The target is an RNA methyltransferase from Erysipelothrix.

Target sequence: MIVVGKISVKAILKHQKRPISKLYMRQKRADKDAKYILGLAKSAGIPVEFVSDEVLCELTQTKSHGGVAVECEGRTCDNIKYKESMLYMCVEGLSDPYNMGEVLRTVSALGFDGVITPTYDFYEHEAKLIRASAGASESLVWHFSDDLAQTLTQMGSKGVRIVGAHRNDTSQSLTHYTFNSKSCIVIGGAYRGLSRNVLDTVQDMVRLDYDARVSLSTVGAVSVFAYAAFIQKEGNS

Starting nanobody, numbered sequentially rather than by an antibody scheme: QVQLVESGGGLVQAEGSLRLSCLVSGDSFSKNVLGWYRQAPGKQREFVARINRSGTTGYADSVRGRFTISKDNSKKTLYLQMGSLQPEDTAVYYCRLWTNDNYWGQGTQVTVSS

In silico complex, binder last:
């Protein structure tokens, strides 16, 4: 696929979470960003082709390329990294590339180590996801799971507290919940919530207290839980 | 934990053919990009071919049309079919699983005699 824009291209080249076949750059005099991007490509051994603005527009099918484009593969699946202090967000039932990009951006900005999702194929929409994430798709640990319940069970067996966003008779209010030093927050889709198999892995059921006339979107719920976890971590440091 | 084990290297005459295999342990095989690299004596390791999750392939210019990368998800095995071999294809061939840990095999020697 072809990814354009200085922010996305920098993130792809810097973090190398996907195979990169070529960098295309505008022929004009290098500015500070172009010099930095070129340096990242050279240090990574990535071929660079200098092209005219017309060729960039043809390659990218856009005038909004920012003078750079990279040819690369889809995002690779990372291994989960286990540490004494770790914070992961698991999202089930969110397959829209724009909303996924916003989730990645949000949890990255709020200091999360990584994200766990089902295995999705975004195809031609992955460039939109990268842009919506402001490049956070490249910097986070991102694990794809074909069986979220199995993945969460394995995390639990390694001392990670599995915290499900769910409302039932036994759920705790988020305002009174204290996150463990090793936590994975599990958020379900706005329409169906968490699957039964995923719910069975949850160790702490945590609810949001608000008027029940409408439910929060998945992105909204992620943001609220991520911020609650963030302020607790900052208050402790 | 992931292990990559290459096999199928050996000595072959110029214009000959060889098939390399890479057996991958663990559950990352079908999710990630897999590839082949090679290193000739006194040279840097160079890209040869890759195959992504959907089966889309990419090749270095020096091997395009002569080499074919493929995989079998059920056997967790990556393949490189090498045809029209030349002495300059002589190298140690490595398989790679592309993750945040970047797993490599131990390598298999390919020698092409003239």
């Amino acid at each position: 696929m072809i990814v354009v824009g200085k922010i996305s291209v920098k993130a792809i080249l810097k973090h190398q979470k996907r195979p990169i076949s070529k960098l295309y750059m505008r022929q004009k005099r290098a500015d500070k960003d172009a010099k930095y991007i070129l340096g990242l490509a050279k240090s990574a051994g990535i071929p660079v082709e200098f092209v005219s603005d017309e060729v960039l527009c043809e390659l990218t099918q856009t005038k909004s390329h920012g003078g750079v484009a990279v040819e690369c593969e889809g995002r690779t699946c990372d291994n989960i990294k286990y540490k004494e202090s770790m914070l992961y967000m698991c999202v089930e039932g969110l397959s829209d590339p724009y909303n996924m990009g916003e989730v990645l951006r949000t949890v990255s900005a709020l200091g999360f180590d990584g994200v766990i999702t089902p295995t999705y194929d975004f195809y031609e929409h992955e460039a939109k996801l990268i842009r919506a994430s402001a490049g956070a798709s490249e910097s986070l640990v991102w694990h794809f799971s074909d069986d979220l319940a199995q993945t969460l069970t394995q995390m639990g067996s390694k001392g990670v507290r599995i915290v499900g966003a769910h409302r039932n008779d036994t759920s705790q209010s988020l305002t009174h919940y204290t996150f463990n030093s090793k936590s994975c927050i599990v958020i379900g889709g706005a329409y169906r919530g968490l699957s039964r198999n995923v719910l069975d892995t949850v160790q702490d059921m945590v609810r949001l207290d608000y008027d029940a006339r409408v439910s929060l979107s998945t992105v909204g719920a992620v943001s609220v839980f991520a911020y609650a976890a963030f302020i607790q971590k900052e208050g402790n440091s | 934990q992931v292990q990559l084990v290459e096999s199928g290297g050996g000595l072959v005459q110029a214009e000959g053919s060889l098939r390399l295999s890479c057996l991958v342990s663990g559950d990352s095989f079908s999710k990630n990009v897999l590839g082949w690299y090679r290193q000739a004596p006194g040279k840097q390791r160079e890209f040869v071919a890759r195959i992504n999750r959907s089966g889309t392939t990419g090749y270095a210019d020096s091997v395009r049309g002569r080499f074919t990368i493929s995989k079998d998800n059920s056997k967790k095995t990556l393949y490189l079919q090498m045809g029209s071999l030349q002495p300059e294809d002589t190298a140690v061939y490595y398989c790679r699983l592309w993750t945040n840990d970047n797993y490599w095999g131990q390598g298999t020697q390919v020698t092409v005699s003239s």

All structures and binding outcomes here are computed predictions, not laboratory measurements.

## Mutant 1

Problem: The nanobody's Asn32, in CDR1, rests against target Cys77 and hydrogen-bonds to its backbone. Its Asp101, in CDR3, hydrogen-bonds to target Asn79 and forms a salt bridge with Lys81. What follows from Asn32 to Val and Asp101 to Gln?

Solution: Predicted affinity decreases sharply, and no reliable complex emerges. Valine's side chain cannot hydrogen-bond and glutamine lacks the charge, so either change could be responsible. The starting design remains the parent, the best so far.

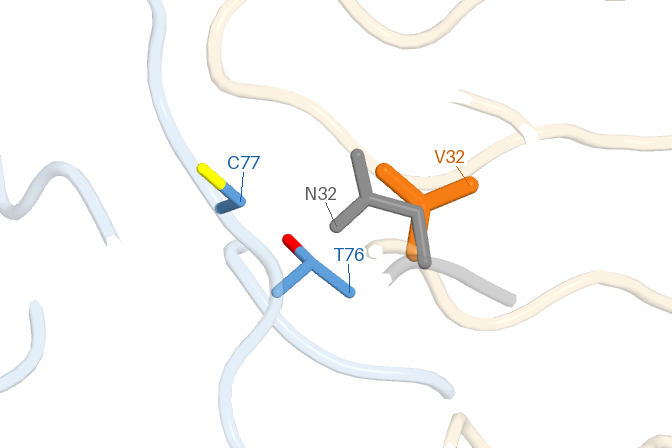
Asn32 to Val, with the old side chain gray, the new one orange, and target Thr76 and Cys77 blue. Dashes in these pictures mark polar contacts in a single prediction; only those that persist from model to model count as bonds in the text.

## Mutant 2

Problem: Binder Lys31 touches target Cys77 and hydrogen-bonds to the Phe144 backbone, while binder Ser30 and Gly58 have no steady partners. How do Ser30 to His, Lys31 to Leu and Gly58 to Asp fare together?

Solution: They come out ahead in the prediction, and all three enter the parent. His30 hydrogen-bonds to target Asp146, Leu31 lies against target Cys77 and Thr119, and Asp58 grazes target Ser21. Binder Arg53 also gains a hydrogen bond to the target's Tyr120 backbone. Added bonding and nonpolar packing may both contribute, but no single change can be credited.

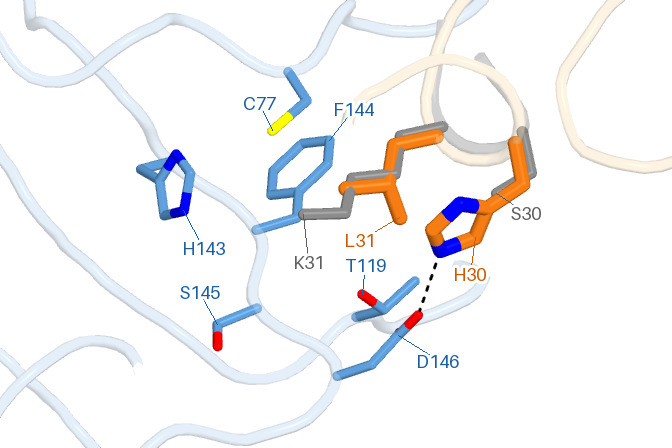
Lys31 to Leu and Ser30 to His, with target Cys77, Thr119 and His143 through Asp146.

## Mutant 3

Problem: Binder Asn100 sits against target Asp78 and Asn79, hydrogen-bonding to the latter's backbone. What does Asn100 to Gly do?

Solution: It is expected to hurt badly. The nanobody has no convincing placement, probably because glycine removes the contacting side chain and loosens CDR3.

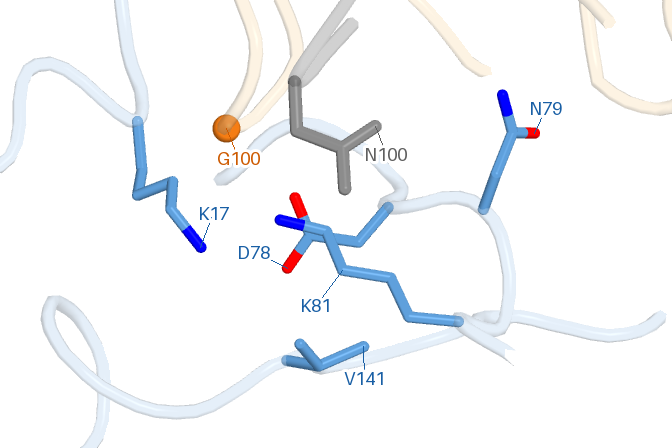
Asn100 to Gly, with target Lys17, Asp78, Asn79, Lys81 and Val141.

## Mutant 4

Problem: Binder Trp98, in CDR3, leans on target Pro19 and Thr76. What about Trp98 to Leu?

Solution: The mutant falls far behind in the prediction, without a trustworthy binding mode. Leucine is also nonpolar, but may be too small to cover the surface the indole ring spans.

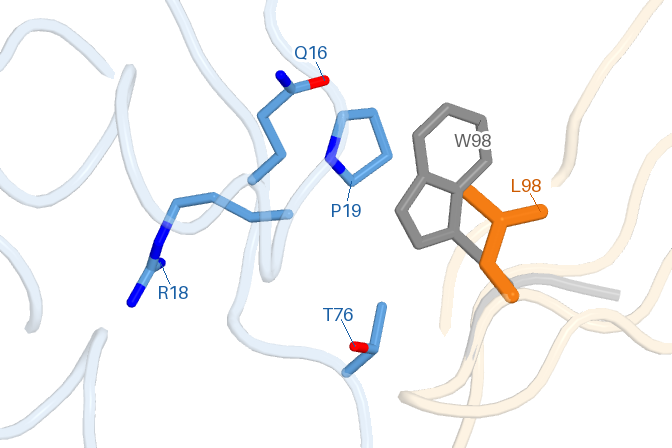
Trp98 to Leu, near target Gln16, Arg18, Pro19 and Thr76.

## Mutant 5

Problem: Binder Val33 contacts target Pro19 and Glu73, Asp58 brushes target Ser21, and Asp101 engages target Asn79 and Lys81. Where do Val33 to Arg, Asp58 to Ser and Asp101 to Asn lead?

Solution: They bring a large decrease in predicted affinity and leave the complex unresolved. Arginine could pair with target Glu73 but may be too bulky here, and asparagine forfeits the salt bridge. These effects cannot be separated.

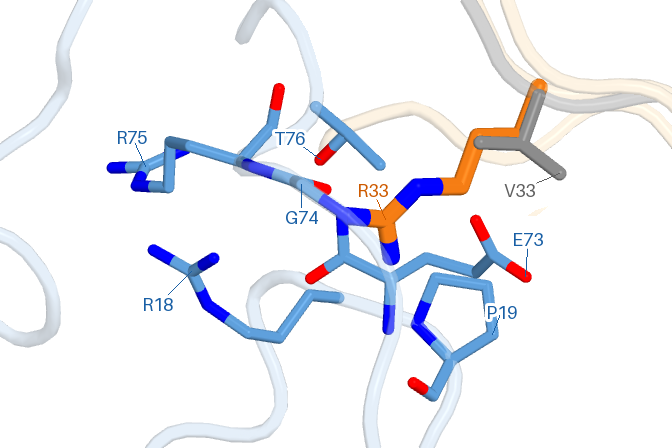
Val33 to Arg, overlaid on the parent's pose, with target Arg18, Pro19 and Glu73 through Thr76.

## Mutant 6

Problem: Binder His30 bonds to target Asp146, Trp98 covers target Pro19 and Thr76, and Asn100 meets target Asp78 and Asn79. What happens with His30 to Asn, Trp98 to Val and Asn100 to Tyr?

Solution: The combination is expected to hurt greatly, and its docking is uncertain. Shrinking position 98 and replacing Asn100 are both plausible causes, given mutants 3 and 4.

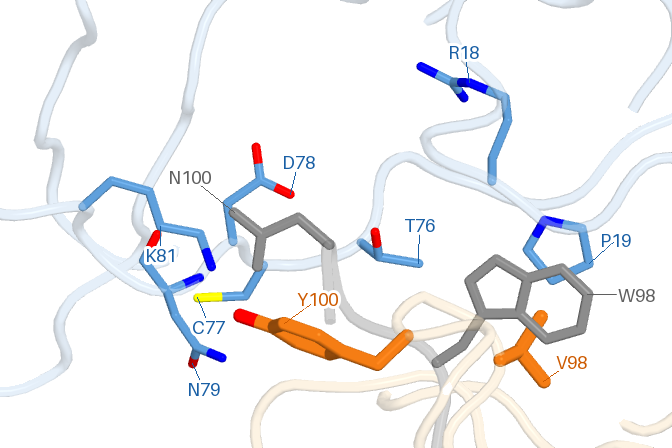
Asn100 to Tyr and Trp98 to Val, overlaid on the parent's pose, near target Pro19, Thr76, Asp78 and Asn79.

## Mutant 7

Problem: In CDR1, binder Val33 touches target Pro19 and Glu73. How does Val33 to Pro compare?

Solution: Predicted affinity increases, and Pro33 joins the parent. It fits against target Pro19 and Thr76. Target Glu73 trades its salt bridge with binder Arg50 for other CDR2 contacts: packing with Asn52 and hydrogen bonds with Ser54 and Thr56. Arg50 also loses its bond to target Ser21, and binder Trp98 leaves target Pro19. The compact, rigid ring probably helps the neighboring loops settle differently.

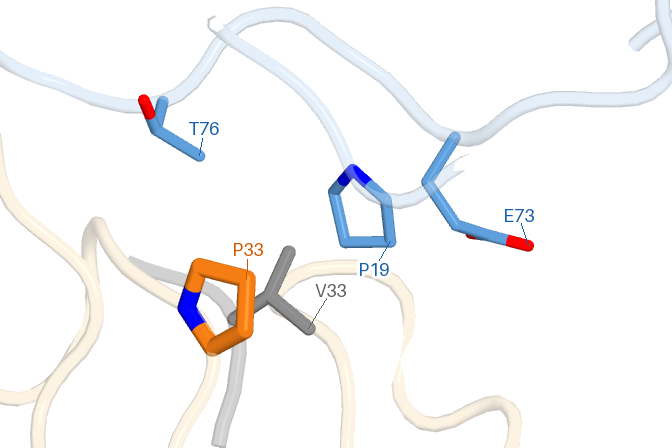
Val33 to Pro, with target Pro19, Glu73 and Thr76.

## Mutant 8

Problem: Binder Tyr103, ending CDR3, hydrogen-bonds to target Asn79. What is the effect of Tyr103 to His?

Solution: The prediction is essentially level, and the parent keeps tyrosine. Histidine bonds to the same partner, suggesting that either polar ring serves.

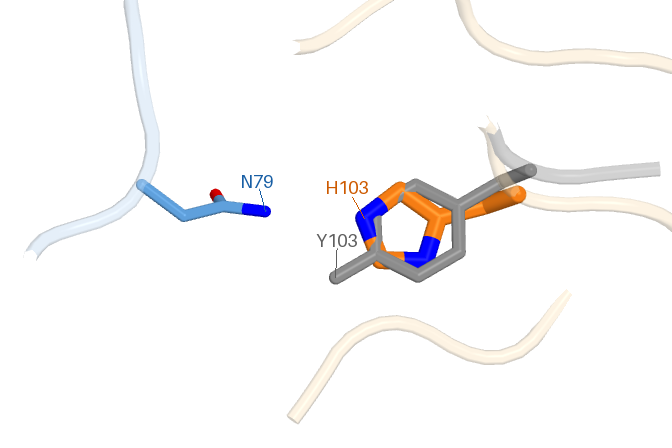
Tyr103 to His, beside target Asn79.

## Mutant 9

Problem: Binder Pro33 rests on target Pro19 and Thr76. What should we expect from Pro33 to Leu?

Solution: Predicted affinity decreases steeply, and no dependable pose is found. Since valine and proline both fit here, leucine's extra length is a likely cause.

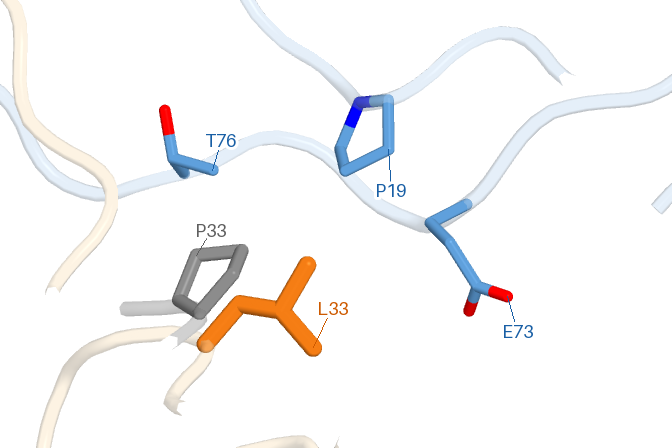
Pro33 to Leu, with target Pro19, Glu73 and Thr76.

## Mutant 10

Problem: Binder Asn52 touches target Glu73, and Tyr103 bonds to target Asn79. What comes of pairing Asn52 to Leu with Tyr103 to His?

Solution: The pair is expected to help, and both changes are carried forward. Leu52 reaches target Pro19 as well as Glu73, while His103 keeps the bond to Asn79. Binder Asp27 now hydrogen-bonds to target His143 and packs against it and Ser145. The binder gives up the His30 and Arg53 bonds gained in mutant 2, and Pro33 eases off target Thr76. Because His103 alone is neutral, Leu52 probably drives the gain, offering a nonpolar partner to the target's proline ring.

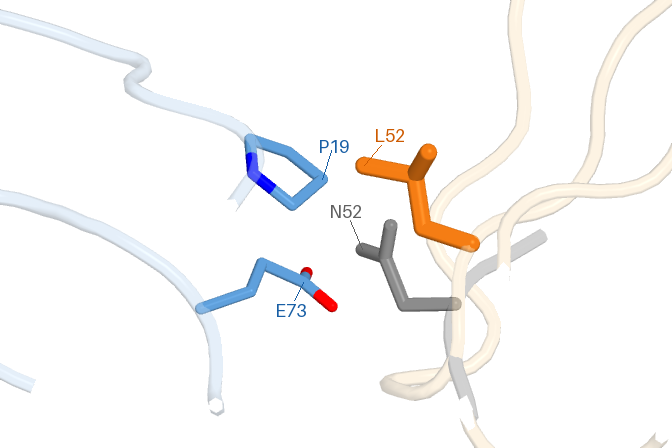
Asn52 to Leu, with target Pro19 and Glu73.

## Mutant 11

Problem: Binder Ser28 contacts target Cys77, His30 skims target Thr119, and Asn100 holds target Asp78 and Asn79. How do Ser28 to Ile, His30 to Ser and Asn100 to Gly fare?

Solution: They come out far behind in the prediction, and the pose shifts. Ile28 touches target Cys77 and Asn79, Ser30 grazes target Asp146, and the Gly100 backbone bonds to target Asp78. Binder Pro33 and Trp98 regain some packing, but Asp27 loses target His143 and Ser145. Removing Asn100, costly by itself earlier, is the leading suspect.

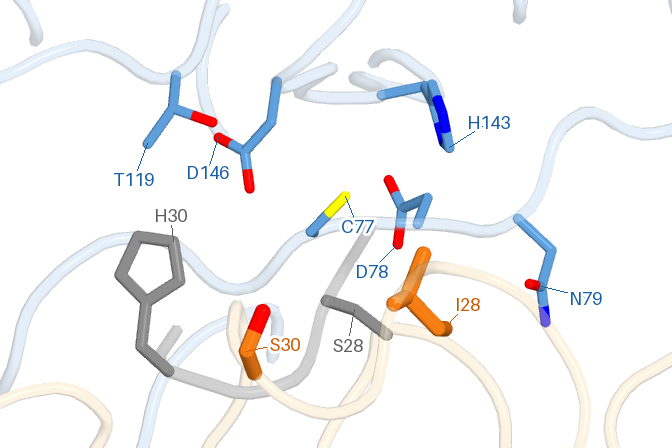
Ser28 to Ile and His30 to Ser, near target Cys77, Asn79, Thr119 and Asp146.

## Mutant 12

Problem: Binder Leu52 lies against target Pro19 and Glu73, while Thr99 and Asn100 both hydrogen-bond to target Asn79. What about Leu52 to Glu, Thr99 to Val and Asn100 to Gly?

Solution: Predicted affinity drops greatly, with no credible complex. Gly100 might suffice to explain this, though Glu52 could also repel target Glu73, and Val99 lacks the bonding hydroxyl.

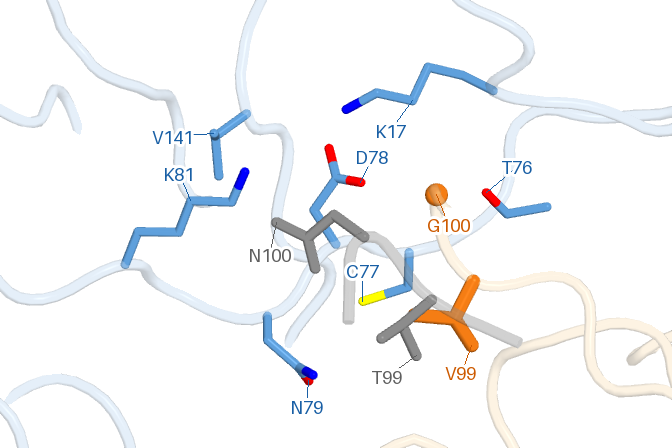
Asn100 to Gly and Thr99 to Val, near target Thr76 through Asn79 and Lys81.

## Mutant 13

Problem: Binder Ser28 meets target Cys77, Pro33 lightly touches target Pro19 and Thr76, and Leu52 contacts target Pro19 and Glu73. What do Ser28 to Thr, Pro33 to Leu and Leu52 to Phe produce?

Solution: The mutant trails far behind in the prediction and cannot be placed reliably. All three side chains grow, so crowding is plausible, particularly from Leu33, given mutant 9.

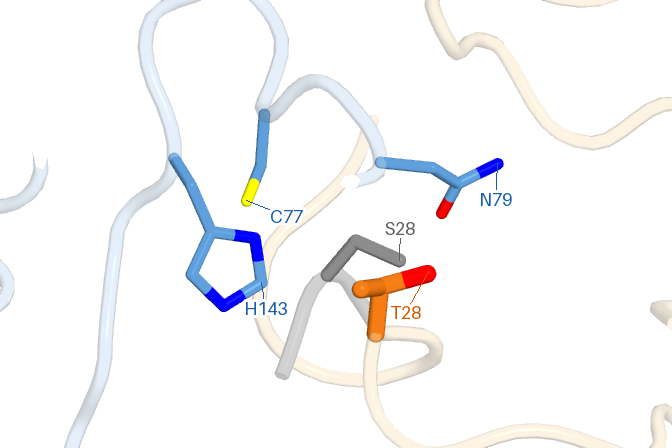
Ser28 to Thr, with target Cys77, Asn79 and His143.

## Mutant 14

Problem: Binder Ser28, in CDR1, sits against target Cys77. What does Ser28 to Gly do?

Solution: Predicted affinity hardly moves, and serine stays. Glycine only brushes Cys77, while binder Asp27 exchanges packing against target Asp146 for a hydrogen bond to its backbone. The serine side chain seems to contribute little.

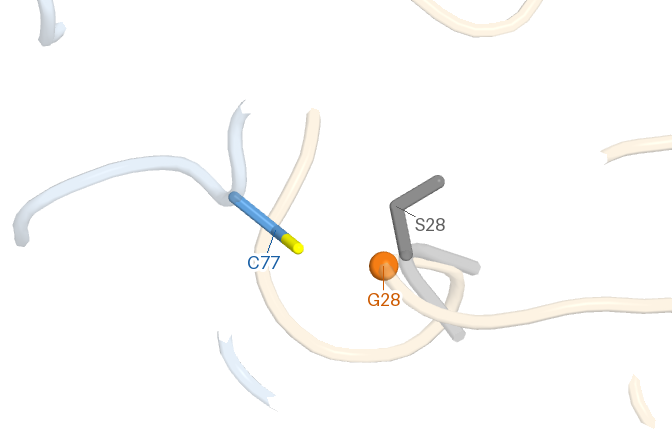
Ser28 to Gly, beside target Cys77.

## Mutant 15

Problem: Binder Leu31 nestles against target Thr119 and Phe144, and Thr99 bonds to target Asn79. How do Leu31 to Glu and Thr99 to Ser compare?

Solution: Together they are expected to hurt severely, and no clear binding mode remains. Serine retains a hydroxyl, so the likelier cause is a carboxylate beside the target's nonpolar Phe144, although neither change is tested alone.

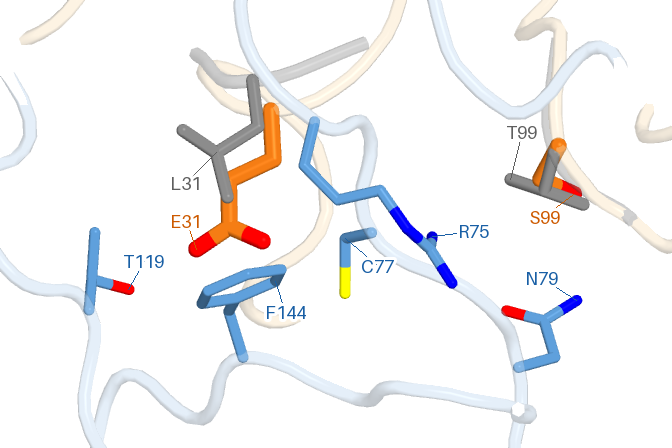
Leu31 to Glu and Thr99 to Ser, overlaid on the parent's pose, near target Asn79, Thr119 and Phe144.

## Mutant 16

Problem: Binder His30 just reaches target Thr119, while Asn100 engages target Asp78 and Asn79. What follows from His30 to Ser with Asn100 to Gly?

Solution: Predicted affinity decreases sharply, and the placement is unreliable. This echoes mutant 3, again implicating the missing asparagine.

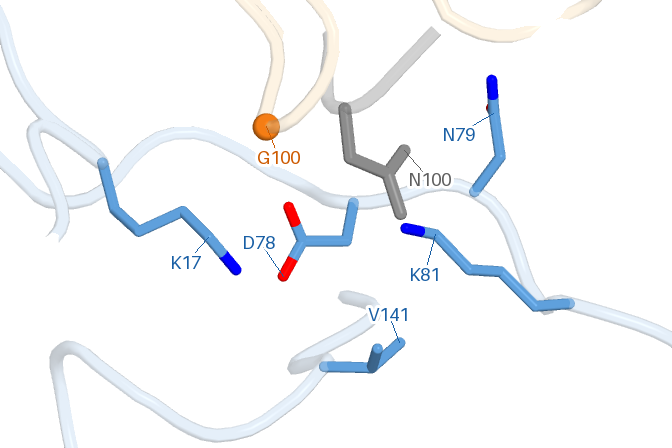
Asn100 to Gly, near target Asp78, Asn79 and Lys81.

## Mutant 17

Problem: Binder Asn32 touches target Thr76 and bonds to the Cys77 backbone, while binder Thr99 and Asn100 bond to target Asn79. Where do Asn32 to His, Thr99 to Glu and Asn100 to Lys lead?

Solution: The mutant comes out far behind in the prediction. It docks differently, with Lys100 against target Glu124 and no lasting partners for His32 or Glu99. Replacing three short hydrogen-bonding side chains probably undoes the original fit.

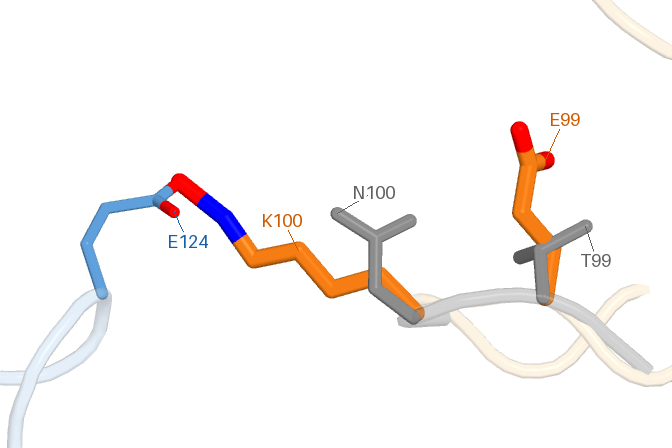
Asn100 to Lys and Thr99 to Glu, with the parent overlaid on the new pose, near target Glu124.

## What the target favors

The best design is mutant 10, far ahead of the start in the prediction. It carries Ser30 to His, Lys31 to Leu, Val33 to Pro, Asn52 to Leu, Gly58 to Asp and Tyr103 to His.

Final sequence: QVQLVESGGGLVQAEGSLRLSCLVSGDSFHLNPLGWYRQAPGKQREFVARILRSGTTDYADSVRGRFTISKDNSKKTLYLQMGSLQPEDTAVYYCRLWTNDNHWGQGTQVTVSS

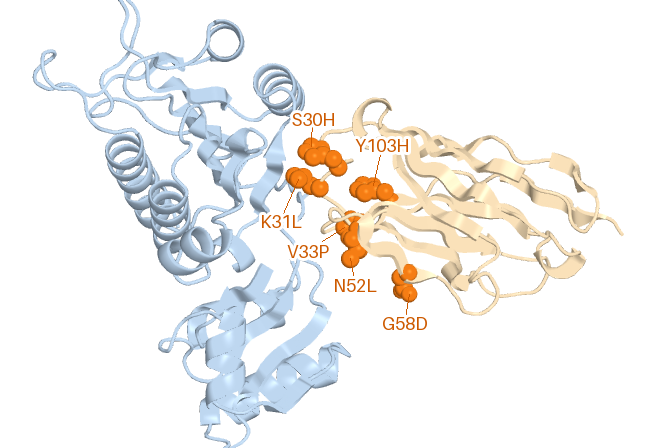
The final complex, target pale blue and binder pale orange, with side chains that differ from the start as orange spheres.

The predictions favor short polar side chains along the target loop from Thr76 to Lys81. Binder Asn32 and Asn100 bond to its backbone, and Thr99, Asp101 and His103 converge on target Asn79, with Asp101 also pairing with target Lys81. Tyrosine serves about equally at binder position 103.

Around this core, the predictions favor nonpolar binder residues: Leu31 against target Thr119 and Phe144, Leu52 against target Pro19 and Glu73, and compact Pro33 nearby. Further polar links join binder Ser54 to target Glu73, Asp27 to target His143 and Thr151, and framework Lys76 to target Asp146.

The clearest binder changes to avoid are glycine at 100, leucine at 33 and leucine at 98, although the last is tested only while Trp98 still covers target Pro19. Combined changes also argue, less directly, against negative charge at 31 or 52 and against replacing Asn32 or Asp101.